The target is a fimbrial-type adhesion domain-containing protein from Enterobacterales. Its binding site centers on one long strand, together with nearby strands and loops.

Target sequence: MATLLAFMPFPGYVQAFSTIATVKVKVLSAPCIVNGNRDIPIDFGNDIIISRIDSRIYERPIPYVLDCSSATSKSLKMQLRGGGASFDTTVLSTSKANLAIELKSNGTKMAVNSWHNFTDPARPALSAVLVKNRSGTVTGGAFTATSTLLVEYQ

Starting binder, a 66-residue minibinder: GPVLEEKTYKMKMSKEDAEKLVDFIEENPDEFLKLLGIDYAEIEIELSQENGNIYRVSHIKARRPQ

Backbone model:
Amino acid sequence: MATLLAFMPFPGYVQAFSTIATVKVKVLSAPCIVNGNRDIPIDFGNDIIISRIDSRIYERPIPYVLDCSSATSKSLKMQLRGGGASFDTTVLSTSKANLAIELKSNGTKMAVNSWHNFTDPARPALSAVLVKNRSGTVTGGAFTATSTLLVEYQ
Amino acid sequence: GPVLEEKTYKMKMSKEDAEKLVDFIEENPDEFLKLLGIDYAEIEIELSQENGNIYRVSHIKARRPQ
Repeated sequence: MATLLAFMPFPGYVQAFSTIATVKVKVLSAPCIVNGNRDIPIDFGNDIIISRIDSRIYERPIPYVLDCSSATSKSLKMQLRGGGASFDTTVLSTSKANLAIELKSNGTKMAVNSWHNFTDPARPALSAVLVKNRSGTVTGGAFTATSTLLVEYQ
Repeated sequence: GPVLEEKTYKMKMSKEDAEKLVDFIEENPDEFLKLLGIDYAEIEIELSQENGNIYRVSHIKARRPQ
């Protein structure tokens, strides 16, 4: 005998109004395959002189390769995504305090996490250069950093 | 790029839960796509009352790193 529970409307009484959430997901094709899905290792060497880090001397090319054969438009954009340094969020942070990496497109600073347009096949020359927080101390030793190269349609 | 596939999910839930869903997807689009097994997508989210009154719309274009 289930006597008293019959008075309690279970559903809907908690009442808060109901919301209908409609989530539409359009699955897209990416325009390009970046470096065959392989890493692009950059080695600045082991003979860096900290006092000479000046955003110019310790520069390395980023030798990326794009396969854009499946792209339906040549109007593309790219970004180097990563963690911004605490002293300058436009440069890429490293594992070493006060040491960061400035990224460049065709010799001009390319802020981390910022989209830059290009028209394929005219692809920008990318490079990375060591920079430091002049208000802080950079210690010796090894360092690492990571960034992801993204390519999308404009 | 070309749309390879389109998936639509309609769900009835409390307003509080719906707002949390939109917040999660807006803040973590890479994780949302990972859960769906999708690499690149445009996501449109629409919150409406049962009478059809739309009160929140969100558009996100997201791509998991290659």

The starting design, which is the first lead, runs its first and second strands along either side of target residues Thr19 to Leu28. All structures and changes in binding described here come from computation, with nothing measured.

## Variant 1

Problem: How would binding shift if the binder took on D30L/I45V/E46D/Y55I?

Solution: It would probably not shift, so the starting design stays. On the binder's second strand, Val45 still meets target Val23, and Asp46 keeps the backbone bond to target Thr22. Binder position 30 has no lasting contact either way. Binder Ile55 gives up the tyrosine's hydrogen bond to target Thr19, apparently at little net cost.

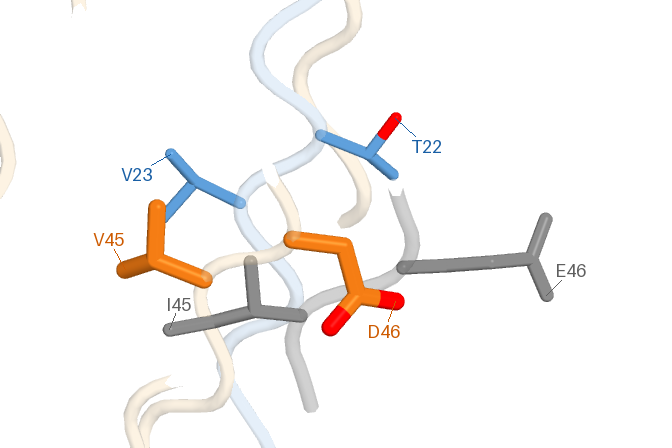
E46D and I45V beside target Thr22 and Val23, with old side chains gray, new ones orange and target residues blue. Here and below, any dashes link polar atoms that lie close in one sampled model; the description keeps to bonds found in a majority of the models.

## Variant 2

Problem: Does P2I/K61F raise, lower or preserve binding?

Solution: It is predicted to raise it, and this becomes the current lead. On the binder's third strand, Lys61 only grazes target Leu28, whereas Phe61 lies against target Leu28, Trp115 and Glu152 and bonds through its backbone to target Arg81. Binder Ile2 keeps the backbone bond to target Ser29 but loses proline's contact with target Tyr153. An aromatic ring covering a largely nonpolar patch is the likely gain, though neither replacement is tested alone.

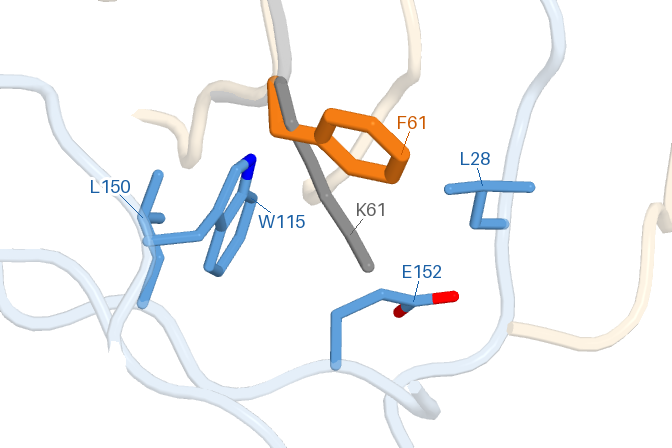
K61F near target Leu28, Trp115, Leu150 and Glu152, with the old binder overlaid on the new pose.

## Variant 3

Problem: Does A41G/S48K leave the target bound more firmly than the current lead does?

Solution: Yes, more firmly in the model, and both second-strand replacements carry forward. Binder Gly41, like alanine, only brushes the target, and Lys48 keeps serine's backbone bond to target Ile20. Elsewhere, binder Asp30 gains a salt bridge to target Arg81, so the benefit may be indirect.

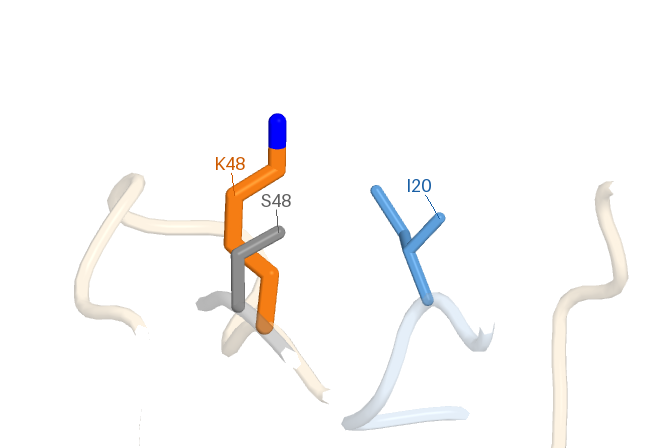
S48K beside target Ile20.

## Variant 4

Problem: Will V3T/F32M let the binder engage the target more strongly?

Solution: No, far less strongly by prediction, and the lead stands. Near the binder's N-terminus, the more polar Thr3 keeps valine's contact with target Lys26 but loses target Leu28. In the binder's second helix, Met32 abandons the phenylalanine's contact with target Val23. Either loss of nonpolar contact could be responsible.

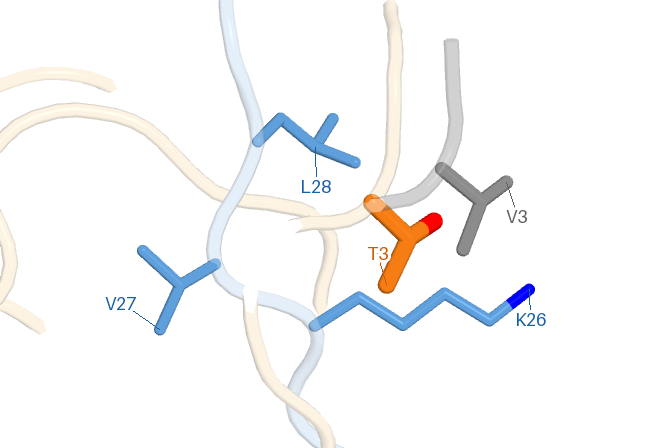
V3T near target Lys26, Val27 and Leu28.

## Variant 5

Problem: Is the E44Q/E50P/H59K/R64A variant a stronger or weaker binder than the current lead?

Solution: Stronger, as computed, and it becomes the current lead. Binder Gln44 keeps the backbone bond to target Lys24 but loses a salt bridge to target Lys26. Binder Pro50 rests against target Ser18 as glutamate did, and binder positions 59 and 64 stay out of regular contact. Binder Ile38 newly meets target Val25, but the contacts do not clearly explain the gain.

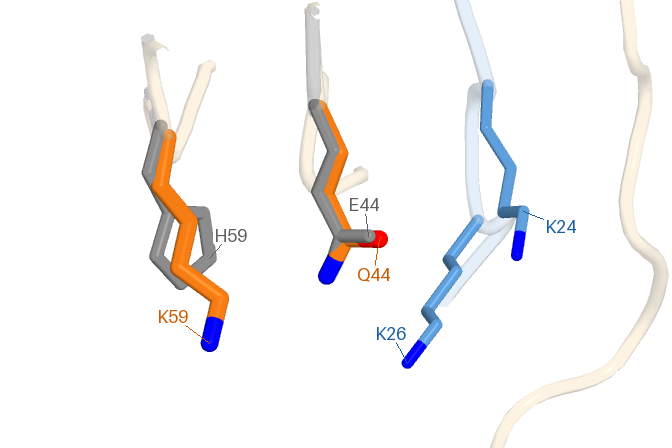
E44Q and H59K, with target Lys24 and Lys26.

## Variant 6

Problem: How would binding shift with L33Q/Q66L?

Solution: It would likely weaken sharply, so the lead is kept. Binder Gln33, in the second helix, loses a light touch on target Val25, and terminal Leu66 loses one on target Asn37. The salt bridge from binder Asp30 to target Arg81 also disappears. A polar residue at 33 may unsettle that helix.

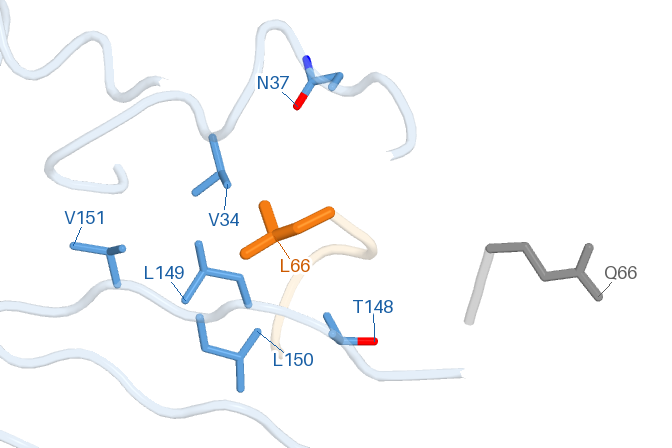
Q66L with target Val34, Asn37 and Thr148 to Val151, the old binder overlaid on the new pose.

## Variant 7

Problem: Does K12A/F61Y raise, lower or preserve binding?

Solution: It is expected to preserve it, and the lead is unchanged. Binder Tyr61 reproduces phenylalanine's contacts with target Leu28, Trp115, Glu152 and Arg81, suggesting that either ring suits this patch. Binder Ala12, on the first strand, settles against target Phe17, which lysine only skims.

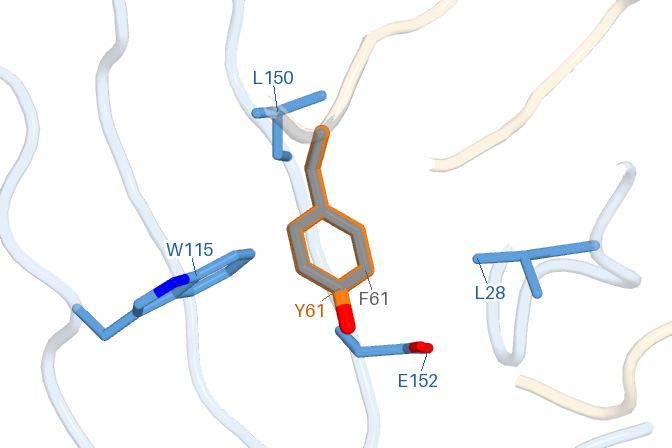
F61Y near target Leu28, Trp115, Leu150 and Glu152.

## Variant 8

Problem: Does Y40E/R63M hold the target more firmly than the current lead does?

Solution: No, far less firmly by prediction, and it is dropped. In the lead, binder Tyr40 covers target Leu28, Ser29 and Ala30 and hydrogen-bonds to the backbone of target Val151. Binder Arg63 lies along target Val34 and Thr148 and bonds to the backbone of target Leu149. The variant cannot be placed reliably, so its contacts are unknown, but glutamate seems ill suited to the ring's largely nonpolar seat.

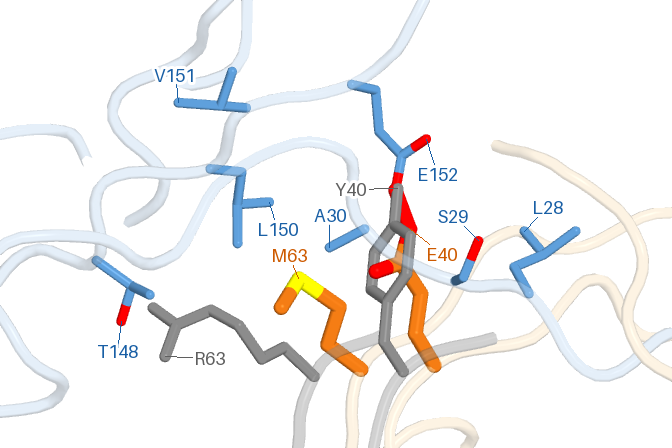
Y40E and R63M with target Leu28 to Ala30, Thr148 and Leu150 to Glu152.

## Variant 9

Problem: Will K12N/P29R/Y40I/R63Y let the binder engage the target more strongly?

Solution: No, the model has it engaging far less strongly, and the lead holds. Binder Ile40 still meets target Leu28 and Ala30, and Tyr63 meets target Thr148 and Leu150, but the hydrogen bonds to the backbone of target Val151 and Leu149 are gone. Binder Arg29 loses proline's contact with target Arg81, perhaps through charge repulsion, while Asn12 remains peripheral. Bulk alone may not be enough at 40 and 63.

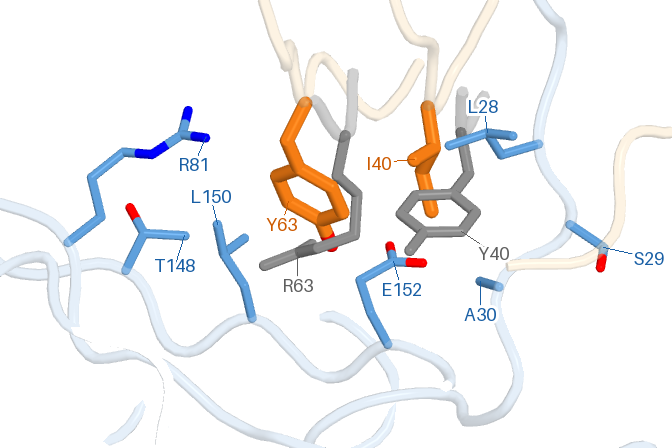
Y40I and R63Y with target Leu28 to Ala30, Arg81, Thr148, Leu150 and Glu152.

## Variant 10

Problem: Is K7M/Q44Y/L47A/A62D a stronger or weaker binder than the current lead?

Solution: Much weaker in the prediction, so it is set aside. Binder Met7 and Tyr44 keep their backbone bonds and add contact with target Val25 and Lys24, respectively, while binder Asp62 forms a salt bridge with target Arg81. However, binder Ala47 hardly reaches target Thr19 and Ala21, which leucine covers. That second-strand gap may outweigh the additions.

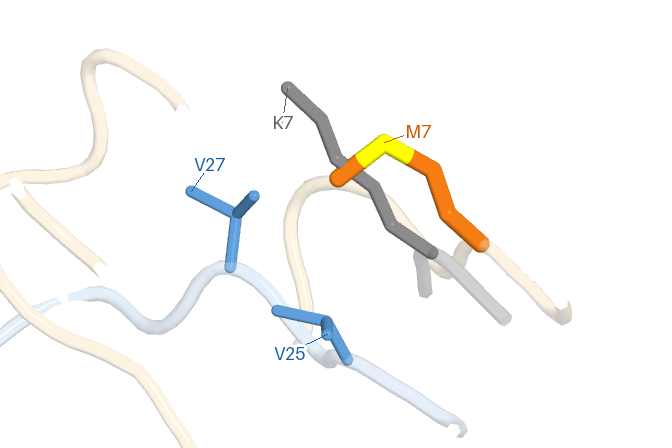
K7M near target Val25 and Val27.

## Variant 11

Problem: How would binding shift with E6K/E46K/L47V/K48R?

Solution: It would likely weaken greatly, leaving the lead in place. Binder Lys46 and Arg48 keep their backbone bonds to target Thr22 and Ile20, but the shorter Val47 draws back from target Thr19 and Ala21. Binder Lys6 loses most of glutamate's contact with target Lys26. Both thinner packing and like charges are plausible causes.

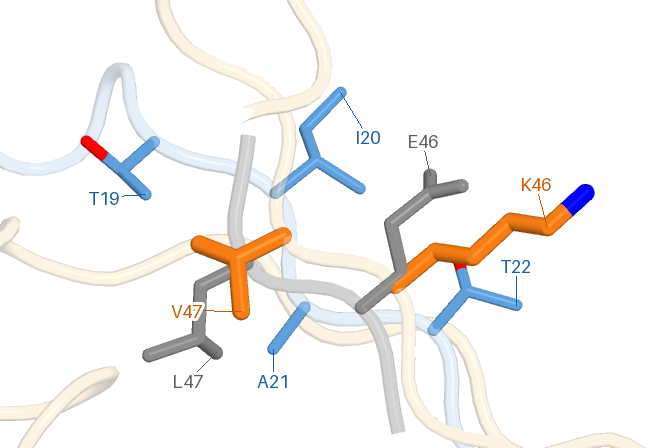
E46K and L47V along target Thr19 to Thr22.

## Variant 12

Problem: Does S14T/D30A/Q44H/L47F raise, lower or preserve binding?

Solution: It is predicted to lower it greatly, and the lead remains. Binder Ala30 forfeits the salt bridge to target Arg81 and the hydrogen bond to target Thr148. Binder Thr14 loses a backbone bond to target Ala16, while His44 retains the one to target Lys24. Binder Phe47 meets target Ala21 but no longer Thr19, hinting that shape matters there as well as size.

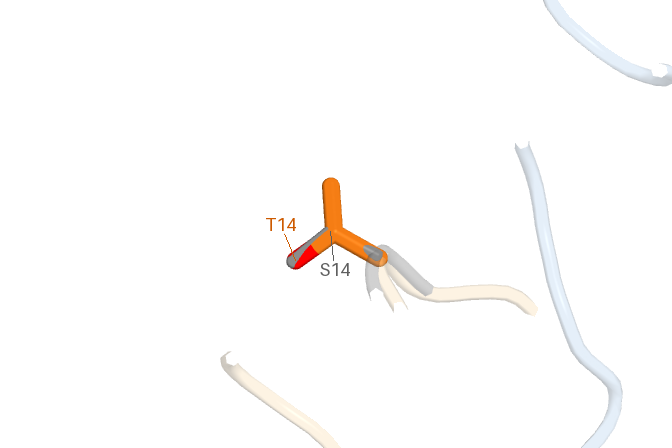
S14T, with the old binder overlaid on the new pose and no target residue near enough to draw.

## Variant 13

Problem: Does L4S/Y9H/K12E/I43L leave the target bound more firmly than the current lead does?

Solution: No, less firmly as modelled, so it is not kept. Binder Ser4 and His9 preserve the first strand's backbone bonds but shed side-chain contact with target Val27 to Ser29 and Val23, respectively. Binder Glu12 gains a hydrogen bond to target Ser18, and Leu43 reaches target Val25. These gains apparently fail to offset the lost nonpolar cover.

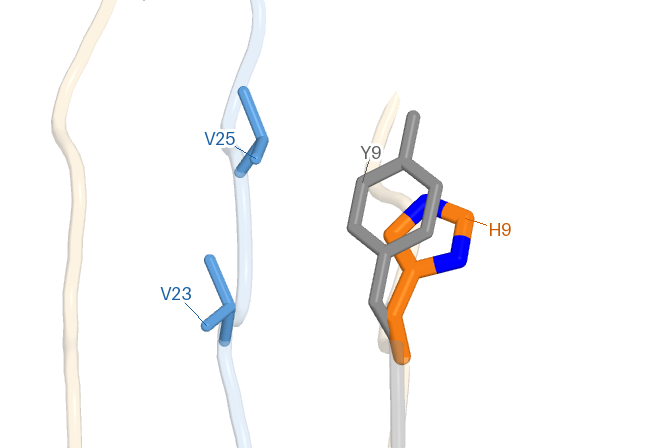
Y9H near target Val23 and Val25.

## Variant 14

Problem: Will E6G/D30A let the binder engage the target more strongly?

Solution: No, far less strongly by computation, and the lead stays. Binder Gly6 loses contact with target Lys26, and Ala30 again loses target Arg81 and Thr148. The binder's N-terminus also releases target Ser29 and Glu152, perhaps because glycine loosens the first strand. Replacing Asp30 seems harmless in variant 1, but there it has no such contacts to lose.

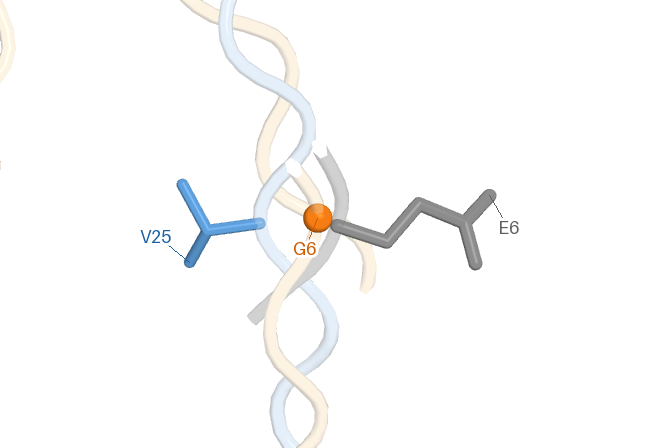
E6G near target Val25, with the old binder overlaid on the new pose.

## Variant 15

Problem: Is V3K/N51Q a stronger or weaker binder than the current lead?

Solution: Far weaker by prediction, so the lead is retained. Binder Lys3 loses valine's contacts with target Lys26 and Leu28, and the N-terminal bonds to target Ser29 and Glu152 vanish. Binder position 51, in a loop, has no lasting contact either way. Together with variant 4, this suggests that position 3 prefers a nonpolar side chain.

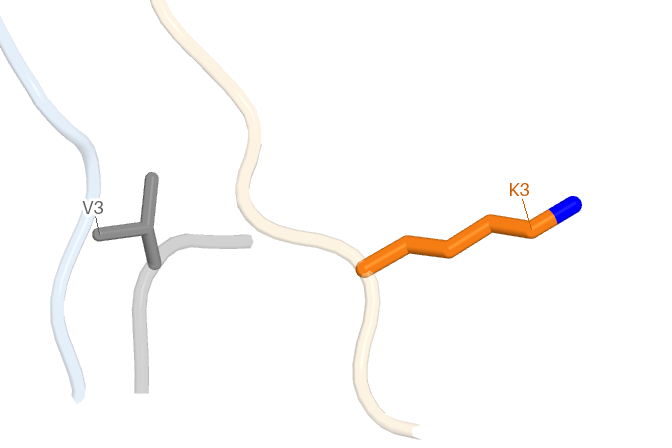
V3K, with the old binder overlaid on the new pose and no target residue near enough to draw.

## Variant 16

Problem: How would binding shift with G1T/D30L/Y40I/G41Y?

Solution: It would likely weaken sharply, and the variant is discarded. No dependable complex emerges, so only the old contacts are known. Binder Gly1 bonds to target Glu152, Asp30 to target Arg81 and Thr148, and Tyr40 to target Val151. Leucine and isoleucine cannot make those side-chain bonds, and tyrosine at 41 may crowd target Lys26 and Leu28.

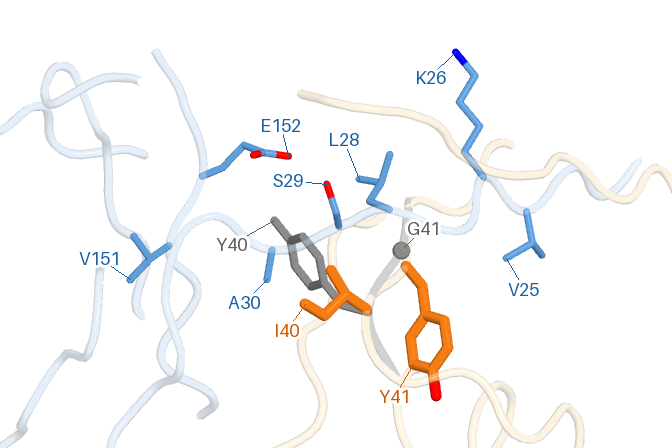
Y40I and G41Y with target Val25, Lys26, Leu28 to Ala30, Val151 and Glu152, the variant overlaid on the earlier pose.

## The resulting design

Variant 5 is the best overall, carrying P2I/A41G/E44Q/S48K/E50P/H59K/K61F/R64A. It is predicted to bind far better than the starting design, and its interface is modelled with confidence.

Final sequence: GIVLEEKTYKMKMSKEDAEKLVDFIEENPDEFLKLLGIDYGEIQIELKQPNGNIYRVSKIFARAPQ

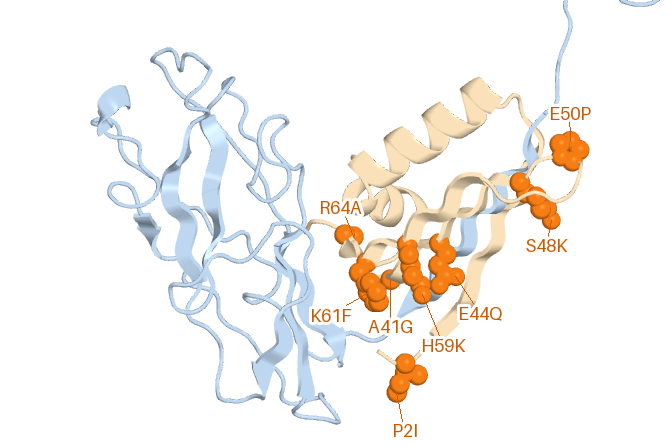
The final complex, with the target pale blue, the binder pale orange and side chains that differ from the start as orange spheres.

## What the target wants

The predictions favor two binder strands pairing backbone to backbone with target Thr19 to Leu28, backed by nonpolar side chains. On the binder, that means Val3 and Leu4 near target Leu28, Tyr9 and Phe32 over target Val23, and Leu47 over target Thr19 and Ala21. Phenylalanine or tyrosine suits binder position 61, beside target Leu28 and Trp115.

The favored polar anchors on the binder are Tyr40 and Arg63, which bond to the target backbone at Val151 and Leu149, along with Asp30 opposite target Arg81 and Glu6 beside target Lys26.

The predictions disfavor polar residues at binder positions 3, 4 and 33, glycine or lysine at 6, and departures from Tyr40, Leu47 or Arg63, as well as from Asp30 once it reaches the target. Every variant combines replacements, so each single-position preference remains an inference.